# Problems in Binder Design: A Nanobody CDR2 Against an ArsR-Family Regulator

The surface to be covered is mostly helical, with one strand residue and a short stretch of loop beside the helices. It belongs to an ArsR family transcriptional regulator from the Erythrobacter/Porphyrobacter group, and the binder is a nanobody. Both sequences are numbered sequentially from the first residue shown.

Target sequence: MSLAAAAAAQLLTIQRLEVLQLLADQPSGSANDAALCEALNAMSHVVSRDRMRELLFWLQAQGALHVLDLRMSSGMIVATLTERGHDIARGRSRIAGVAAIDGREA

Starting nanobody: QVQLVESGGGLVQVGGSLRLSCVVSGSTFEGSRIGWYRQAPGKRREMVADILTGDFLLYAGSVKGRFTISRDNAKKTSYLQMNNVKPEDTGVYYCRLKNDGDYWGQGTQVTVSS

Here is the predicted structure of the unmutated complex.
Amino acid sequence: MSLAAAAAAQLLTIQRLEVLQLLADQPSGSANDAALCEALNAMSHVVSRDRMRELLFWLQAQGALHVLDLRMSSGMIVATLTERGHDIARGRSRIAGVAAIDGREA
Amino acid sequence: QVQLVESGGGLVQVGGSLRLSCVVSGSTFEGSRIGWYRQAPGKRREMVADILTGDFLLYAGSVKGRFTISRDNAKKTSYLQMNNVKPEDTGVYYCRLKNDGDYWGQGTQVTVSS
């Protein structure tokens, strides 16, 4: 694996954690993909809308959140944390492919 | 003329609480981004908490679980509730309003003492 590929893989695990943490900070545990992109951009972690959707669908496949797909009606998808997603965001549990809290490897 | 007036700063003991207020006049408040930033001597100004469009809440990692941002649209006021303060919270706290313009207050000093 090249140094560039290893760095990209690590960034992906960090982005996955950041999405869960952003959702956990919302009173509803919920946000749409555009709002999540705006939030990451404000943190200087620019993520495209397509990349955000990839992150969200991957996290749904792990059981960390549910996706409500409204692309045909309002042009967005809405993510809502599951209980497992909340636990990961707060460091009470871990999954492979999501960075550890406090910089430890997932 | 747009004015952002911070208040509520001062001296607070470690582990204590403080509430900052920012009153906005002369600009659209509801629907605007409103947030709090801080700067310690010799350091960069950093985001502390922000209310993005659609009322999406954003917090710096260092303040999560301790600080809460809120707004009262009727009073055109944003609040930053600071709980369980630490020495590293010391600095000048600035209110920021962003809509078509980008506006900053003059800042209010927060000093955390043991």

On the target, Ala35, Leu36, Ala39, Ala42, Met43 and Leu22 offer greasy helical surface, and Ala31 adds a small strand contact. Polar groups lie among them: Glu38, Gln21 and Asp25 on helices, Gln26 in a loop next to Pro27.

The nanobody meets this surface mainly through CDR2. Leu52 lies against Glu38 and Ala39, Thr53 hydrogen-bonds to Glu38, and Phe56 covers Leu22, Gln26, Ala31, Ala35, Leu36 and Ala39. Leu57 touches Pro27 and hydrogen-bonds to Gln26 through its backbone. Leu58 meets Met43, and Tyr59 rests on Asp25, which also forms a salt bridge with framework Lys64.

The complexes are modelled and the outcomes are judged from those models; nothing here has been measured. Each variant is compared with the working design, which changes only when a variant is predicted to be better.

## 1. Phe56Leu

Problem: Is Phe56Leu, in CDR2 of the starting design, harmful or helpful?

Solution: Neither, by prediction; the two rank about the same. Phe56 spans six target residues, while Leu56 keeps only Gln26, Ala35 and Leu36. Both side chains are hydrophobic, which may be why the smaller footprint costs so little. The working design keeps Phe56.

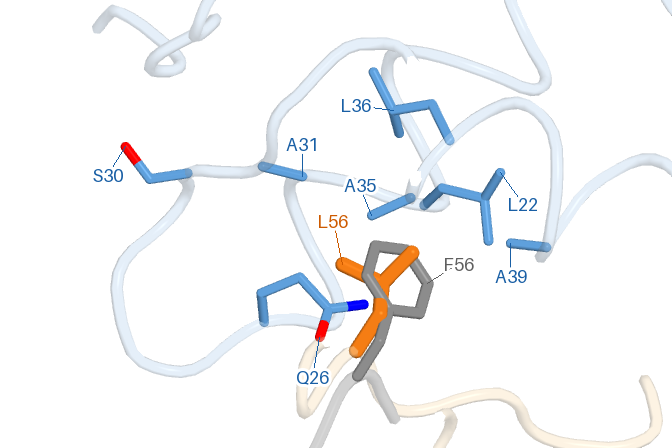
Phe56Leu, with the old side chain in gray, the new one in orange and target residues, including Gln26, Ala35 and Leu36, in blue. Only one of the repeated predictions is pictured each time, with dashes for its possible hydrogen bonds; the description keeps to bonds found in a majority of the models.

## 2. Leu57Pro

Problem: Would the Leu57Pro variant be a stronger or a weaker candidate for binding the target?

Solution: Weaker, and by a large predicted margin. Leu57 touches Pro27 on the target and hydrogen-bonds to Gln26 through its backbone. With Pro57 the model settles on no dependable placement, so there are no new contacts to read. Proline lacks a backbone N–H and stiffens the chain, a likely problem where the backbone itself takes part. Leu57 stays.

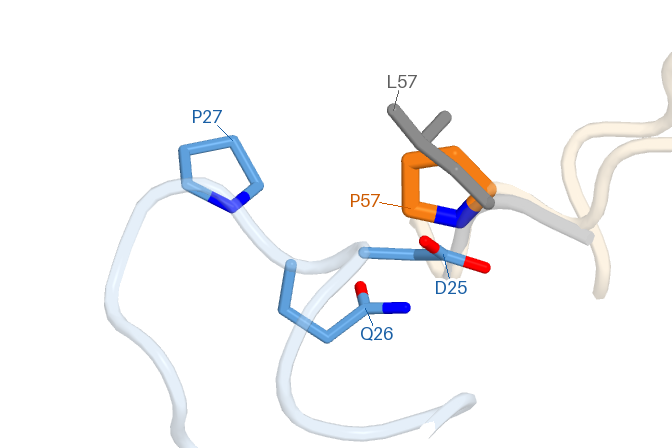
Leu57Pro beside target residues Asp25, Gln26 and Pro27.

## 3. Thr53Ser with Phe56Ile

Problem: Does the variant carrying Thr53Ser and Phe56Ile, both in CDR2, enhance binding of the nanobody to the target?

Solution: Yes, it is predicted to enhance binding. Ser53 keeps the hydrogen bond to Glu38 and adds one from its backbone. Ile56 gives up Leu22 and Ala31 but holds Gln26, Ala35, Leu36 and Ala39, and the unchanged Leu57 now also touches Gln26. The extra hydrogen bond may contribute, but the two substitutions are not separated, so neither earns the credit alone. Both enter the working design.

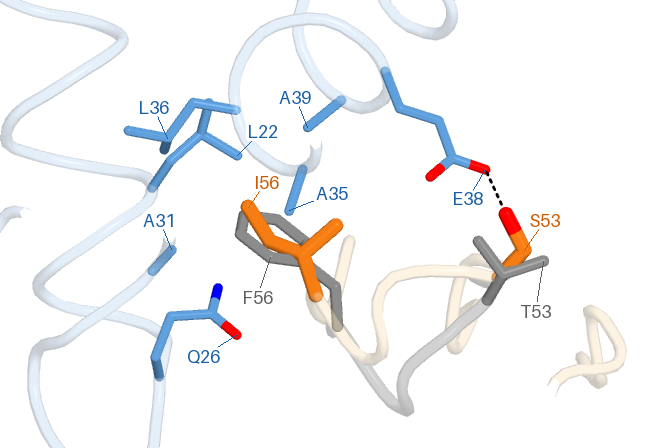
Thr53Ser and Phe56Ile, with Glu38, Gln26, Ala35, Leu36 and Ala39 among the target residues.

## 4. Ile56Val

Problem: Predict the outcome of Ile56Val on complex formation with the target.

Solution: It is predicted to leave complex formation about as it was. Ile56 lies against Gln26, Ala35, Leu36 and Ala39; the shorter Val56 retains only the two alanines, and Leu58 loses Met43. Valine is still hydrophobic, which plausibly suits the small alanines well enough. The working design keeps Ile56.

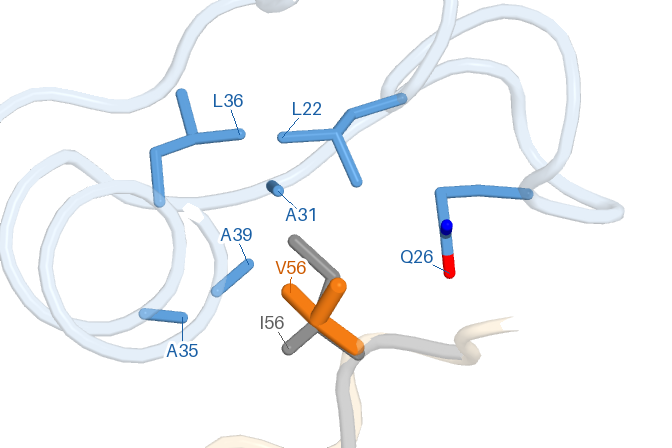
Ile56Val near target residues Gln26, Ala35, Leu36 and Ala39.

## 5. Ile56Val with Tyr59Asn

Problem: Is it correct to say that the variant with Ile56Val and Tyr59Asn outperforms the working design in binding the target?

Solution: Incorrect; it is predicted to underperform badly. Val56 still meets Gln26 and Ala35, but Asn59 has no steady contact where Tyr59 rested on Asp25, and Leu57 loses Gln26. Since Ile56Val alone changes little against this same design, the damage points to Tyr59Asn, probably because asparagine lacks the broad aromatic ring. Neither substitution is kept.

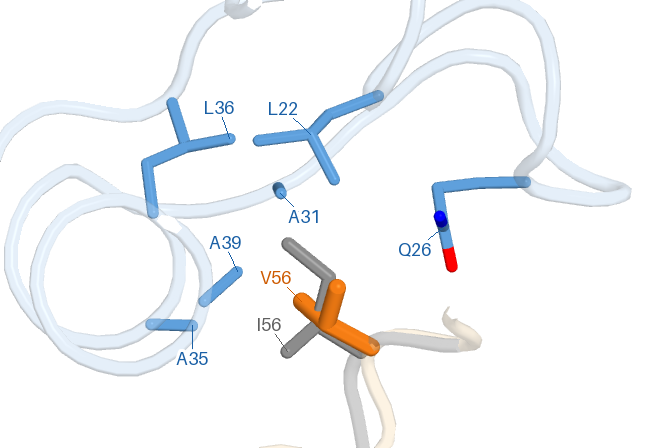
Ile56Val as modelled in this pair, with target residues Gln26, Ala35, Leu36 and Ala39.

## 6. Arg33Thr with Ile56Phe

Problem: Is the pairing of Arg33Thr, in CDR1, with Ile56Phe, in CDR2, harmful or helpful?

Solution: Harmful, by prediction, and plainly so. Phe56 regains Leu22 and Ala31 on top of everything Ile56 touches, yet the variant ranks lower. Arg33 had no steady contact, Thr33 only grazes Glu38, and Leu57 loses Gln26. More contacts at position 56 evidently do not guarantee a better ranking. The pair leaves the cause unresolved, and the working design stands.

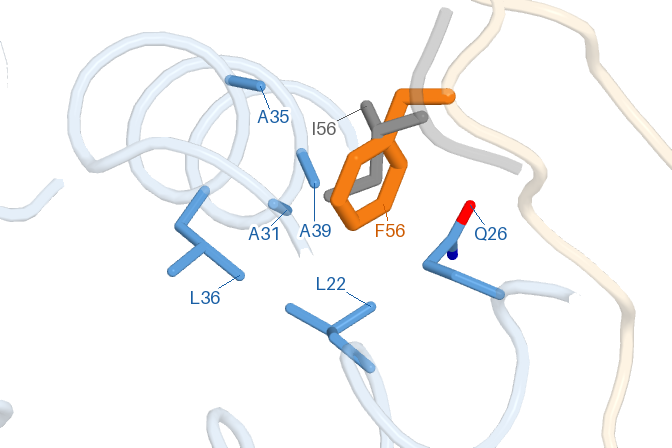
Ile56Phe with target residues Leu22, Gln26, Ala31, Ala35, Leu36 and Ala39.

## 7. Asp55Gly

Problem: Would the Asp55Gly variant, altered in CDR2, be a stronger or a weaker candidate for binding the target?

Solution: Stronger, according to the prediction. Asp55 only grazes Gln26, and so does Gly55. Elsewhere Ile56 gains Ala31 while Leu58 loses Met43, a trade that explains little. One possible reason is the removal of a negative charge from a loop that works close to the target's acidic Glu38. Gly55 joins Ser53 and Ile56 in the working design.

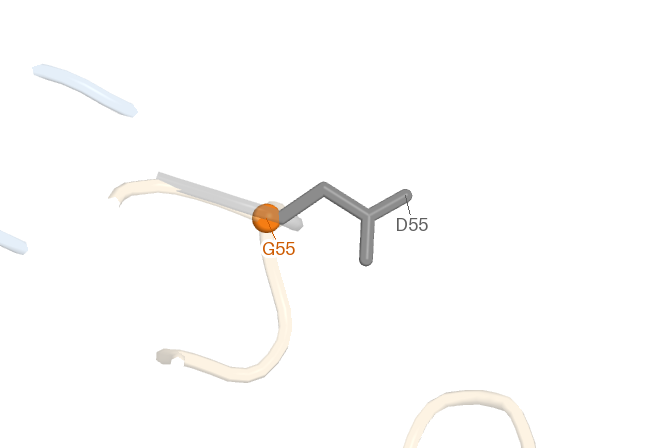
Asp55Gly, with no target residue close enough to be drawn.

## 8. Gly54Pro with Ile56Leu

Problem: Does the variant with Gly54Pro and Ile56Leu, both in CDR2, enhance binding of the nanobody to the target?

Solution: No, it is predicted to reduce binding severely. Gly54 hydrogen-bonds to Glu38 through its backbone; Pro54 touches Ala35 and Glu38 but lacks that bond. Ser53 loses its backbone hydrogen bond to Glu38 too, and Leu56 keeps only Gln26 and Ala35. Lys64 gains a contact with Asp25, without rescuing the result. Proline's missing N–H is a reasonable suspect, though the pair does not isolate it. Gly54 and Ile56 remain.

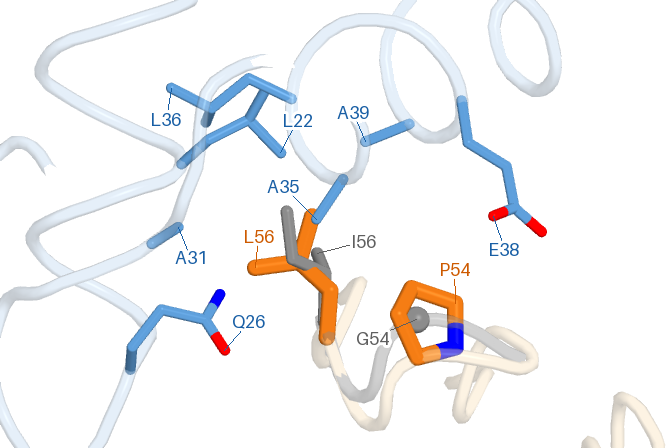
Gly54Pro and Ile56Leu, with Glu38, Ala35, Gln26 and Ala39 among the target residues.

## 9. Leu52Tyr

Problem: Predict the outcome of Leu52Tyr, at the start of the CDR2 contact stretch, on complex formation with the target.

Solution: Complex formation is predicted to be strongly disfavoured. Leu52 lies on Glu38 and Ala39, whereas Tyr52 sits on Ala42 instead. The backbone hydrogen bonds from Ser53 and Gly54 to Glu38 disappear, and Ile56 loses Ala31. The bulkier ring probably does not fit where leucine did. Leu52 stays.

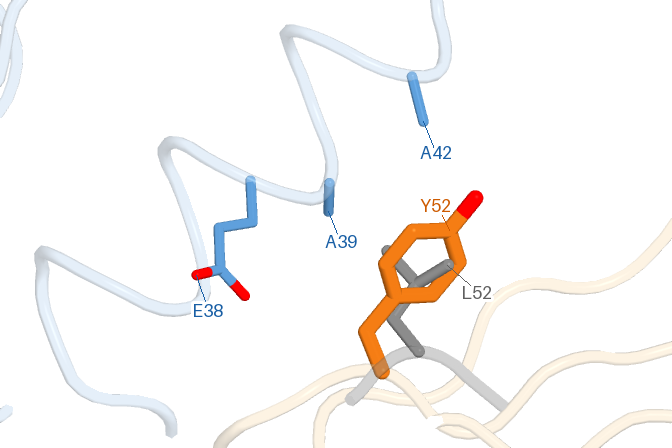
Leu52Tyr beside target residues Glu38, Ala39 and Ala42.

## 10. Gly54Ser

Problem: Is it correct to say that the Gly54Ser variant outperforms the working design in binding the target?

Solution: Correct; it is predicted to outperform it. Ser54 keeps the backbone hydrogen bond to Glu38, adds a second hydrogen bond to the same residue, and touches Ala35. Leu58 gains Ala39 and Lys64 gains contact with Asp25, while Ser53 gives up one of its hydrogen bonds to Glu38 and Ile56 loses Ala31. A small polar side chain facing an acidic one is a likely benefit. Ser54 enters the working design.

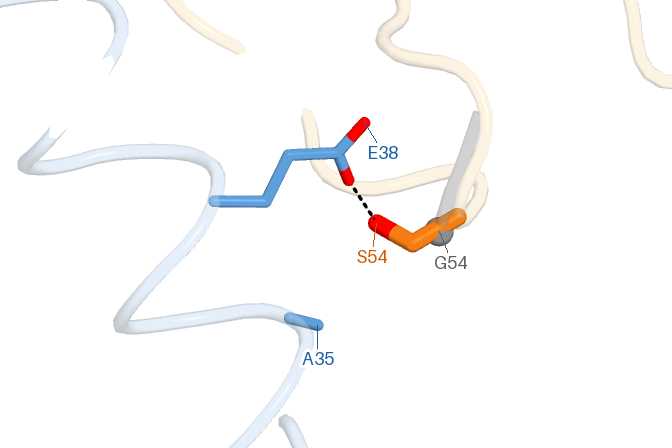
Gly54Ser with target residues Ala35 and Glu38.

## 11. Leu52Phe

Problem: Is Leu52Phe harmful or helpful?

Solution: Harmful, by a wide predicted margin. Phe52 still touches Glu38 but exchanges Ala39 for Ala42, and the backbone hydrogen bonds from Ser53 and Ser54 to Glu38 are lost. Phenylalanine is as greasy as leucine, so its larger, flat ring is the likelier difficulty. Leu52 remains.

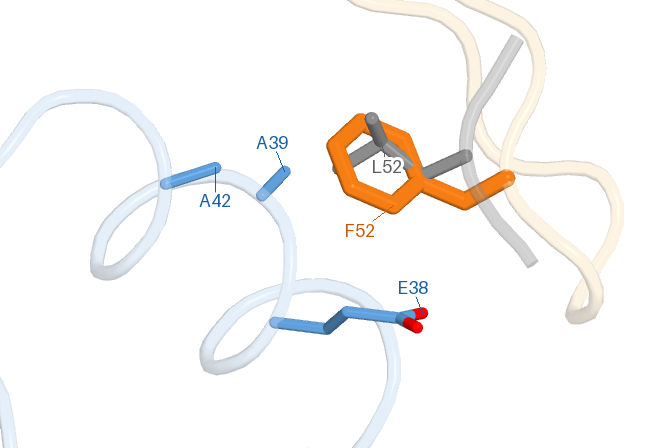
Leu52Phe beside target residues Glu38, Ala39 and Ala42.

## 12. Ile56Trp with Tyr59Thr

Problem: Would the variant with Ile56Trp and Tyr59Thr be a stronger or a weaker candidate for binding the target?

Solution: Much weaker, the model suggests. Trp56 spreads over Leu22, Gln26, Ala31, Ala35, Leu36 and Ala39, but Thr59 finds no steady hold where Tyr59 met Asp25. Leu57 loses its backbone hydrogen bond to Gln26, and Ser54 loses Ala35 and one hydrogen bond to Glu38, although Ser53 gains one. Losing the tyrosine ring may matter, but the pair cannot apportion blame. Both original residues stay.

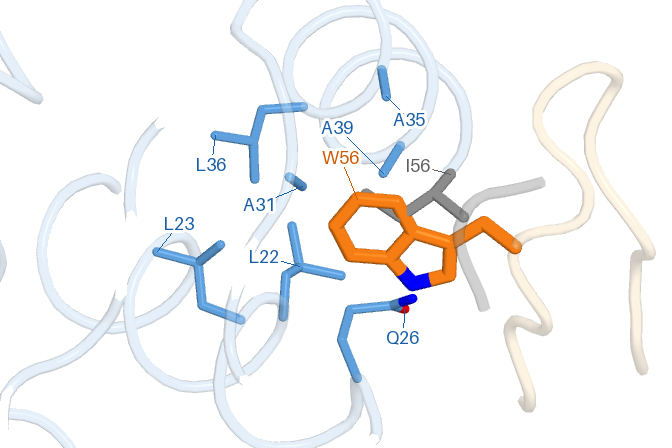
Ile56Trp with Leu22, Gln26, Ala35, Leu36 and Ala39 among the target residues.

## 13. Ser54Lys with Leu58Phe

Problem: Does the variant with Ser54Lys and Leu58Phe, both in CDR2, enhance binding of the nanobody to the target?

Solution: No, it is predicted to reduce binding greatly. Lys54 keeps the backbone hydrogen bond to Glu38 and touches Ala34, Ala35 and Glu38, but loses serine's second hydrogen bond. Phe58 leaves Ala39 for Leu22 and Met43, and Ile56 loses Leu36. Ser53 gains a hydrogen bond to Glu38. Lysine's opposite charge to Glu38 brings no visible advantage, and the contacts do not fully explain so large a drop. Ser54 and Leu58 are retained.

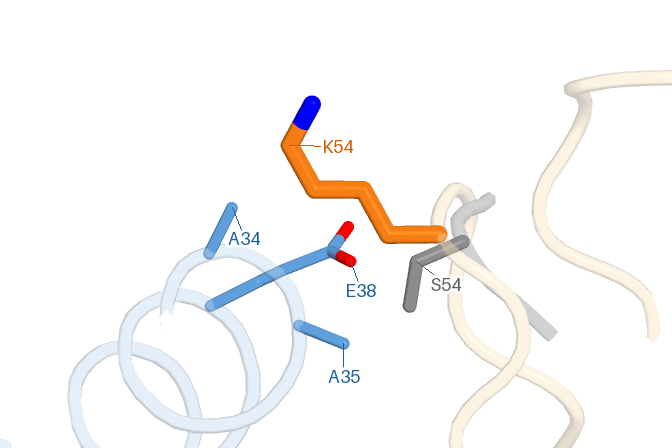
Ser54Lys with target residues Ala34, Ala35 and Glu38.

## 14. Ser53Leu

Problem: Predict the outcome of Ser53Leu on complex formation with the target.

Solution: Complex formation is predicted to be essentially unaffected. At this stage Ser53 reaches Glu38 only through a backbone hydrogen bond, and Leu53 makes the same one. That would explain why exchanging a polar side chain for a greasy one matters little. Ser53 stays.

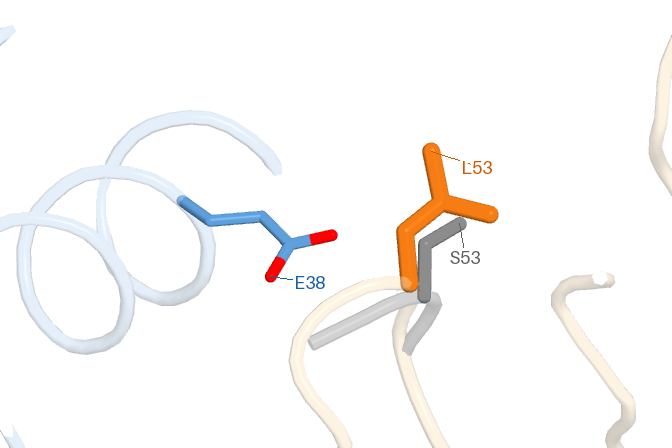
Ser53Leu beside target residue Glu38.

## 15. Arg33Thr with Ile56Asn

Problem: Is it correct to say that the variant with Arg33Thr in CDR1 and Ile56Asn in CDR2 outperforms the working design in binding the target?

Solution: Incorrect; it is predicted to fall far behind. Arg33 merely brushes Ala42, while Ile56 covers Gln26, Ala35, Leu36 and Ala39. The variant yields no trustworthy placement, so its contacts cannot be compared. Polar asparagine is a poor match for that largely greasy patch, a likely though unisolated cause. Arg33 and Ile56 stay.

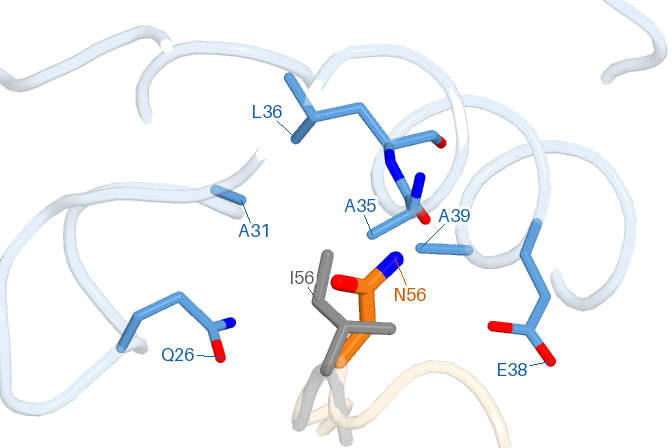
Ile56Asn laid onto the earlier design's pose, with Gln26, Ala35, Leu36 and Ala39 among the target residues.

## 16. Leu52Pro with Gly55Ile

Problem: Is the pairing of Leu52Pro with Gly55Ile, both in CDR2, harmful or helpful?

Solution: Harmful, and heavily so, by prediction. Leu52 rests on Glu38 and Ala39, and Gly55 just grazes Gln26; neither replacement has a reliable modelled position. Stiff proline and bulky isoleucine both alter the loop's freedom, so either could be responsible. Neither is adopted.

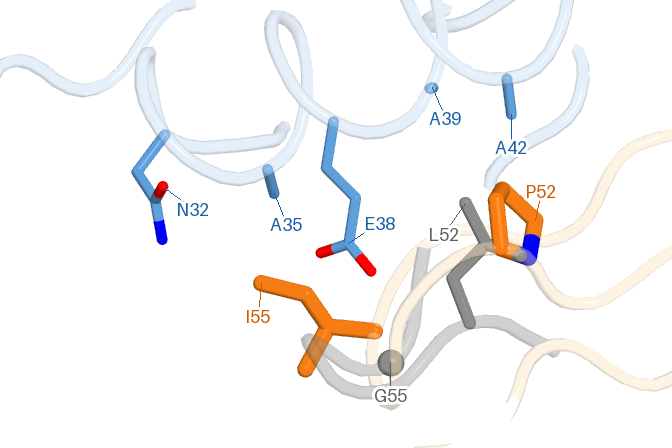
Leu52Pro and Gly55Ile, with Ala35, Glu38, Ala39 and Ala42 among the target residues.

## The final design

The best design overall is the one reached with Gly54Ser. It carries Thr53Ser, Gly54Ser, Asp55Gly and Phe56Ile, and is predicted to be far better than the start.

Final nanobody: QVQLVESGGGLVQVGGSLRLSCVVSGSTFEGSRIGWYRQAPGKRREMVADILSSGILLYAGSVKGRFTISRDNAKKTSYLQMNNVKPEDTGVYYCRLKNDGDYWGQGTQVTVSS

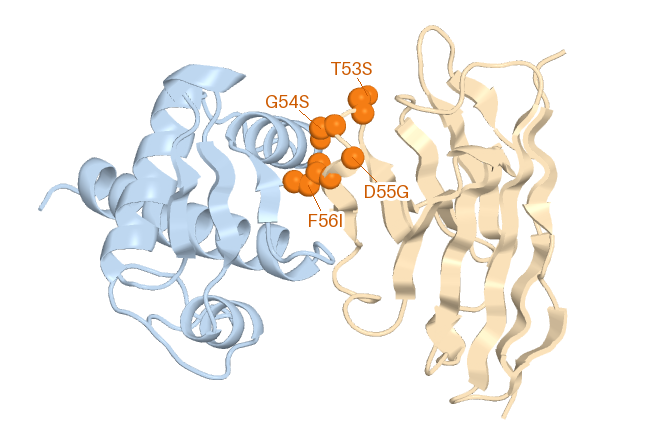
The whole final complex, with the target pale blue, the binder pale orange and the side chains that differ from the start shown as orange spheres.

## What this target wants from a binder

The predictions favor a compact, mostly hydrophobic CDR2 with well-placed polar contacts. At position 52, leucine suits Glu38 and Ala39; tyrosine and phenylalanine each fare far worse alone, and proline fails in a pair. At 56, a medium-sized hydrophobic side chain serves Gln26, Ala35, Leu36 and Ala39. Isoleucine and valine rank alike, and extra aromatic reach earns no advantage in the variants tried.

Glu38 favors hydrogen bonds from positions 53 and 54. Serine is the best choice seen at 54, while 53 tolerates leucine, provided its backbone bond remains. Glycine is preferred to aspartate at 55. Leu57 should keep its backbone bond to Gln26, so proline is best avoided there. Tyr59 appears valuable against Asp25, which Lys64 also engages through opposite charge. Doubt remains over proline or lysine at 54, phenylalanine at 58, isoleucine at 55 and threonine at 33, since each was tried only alongside another substitution.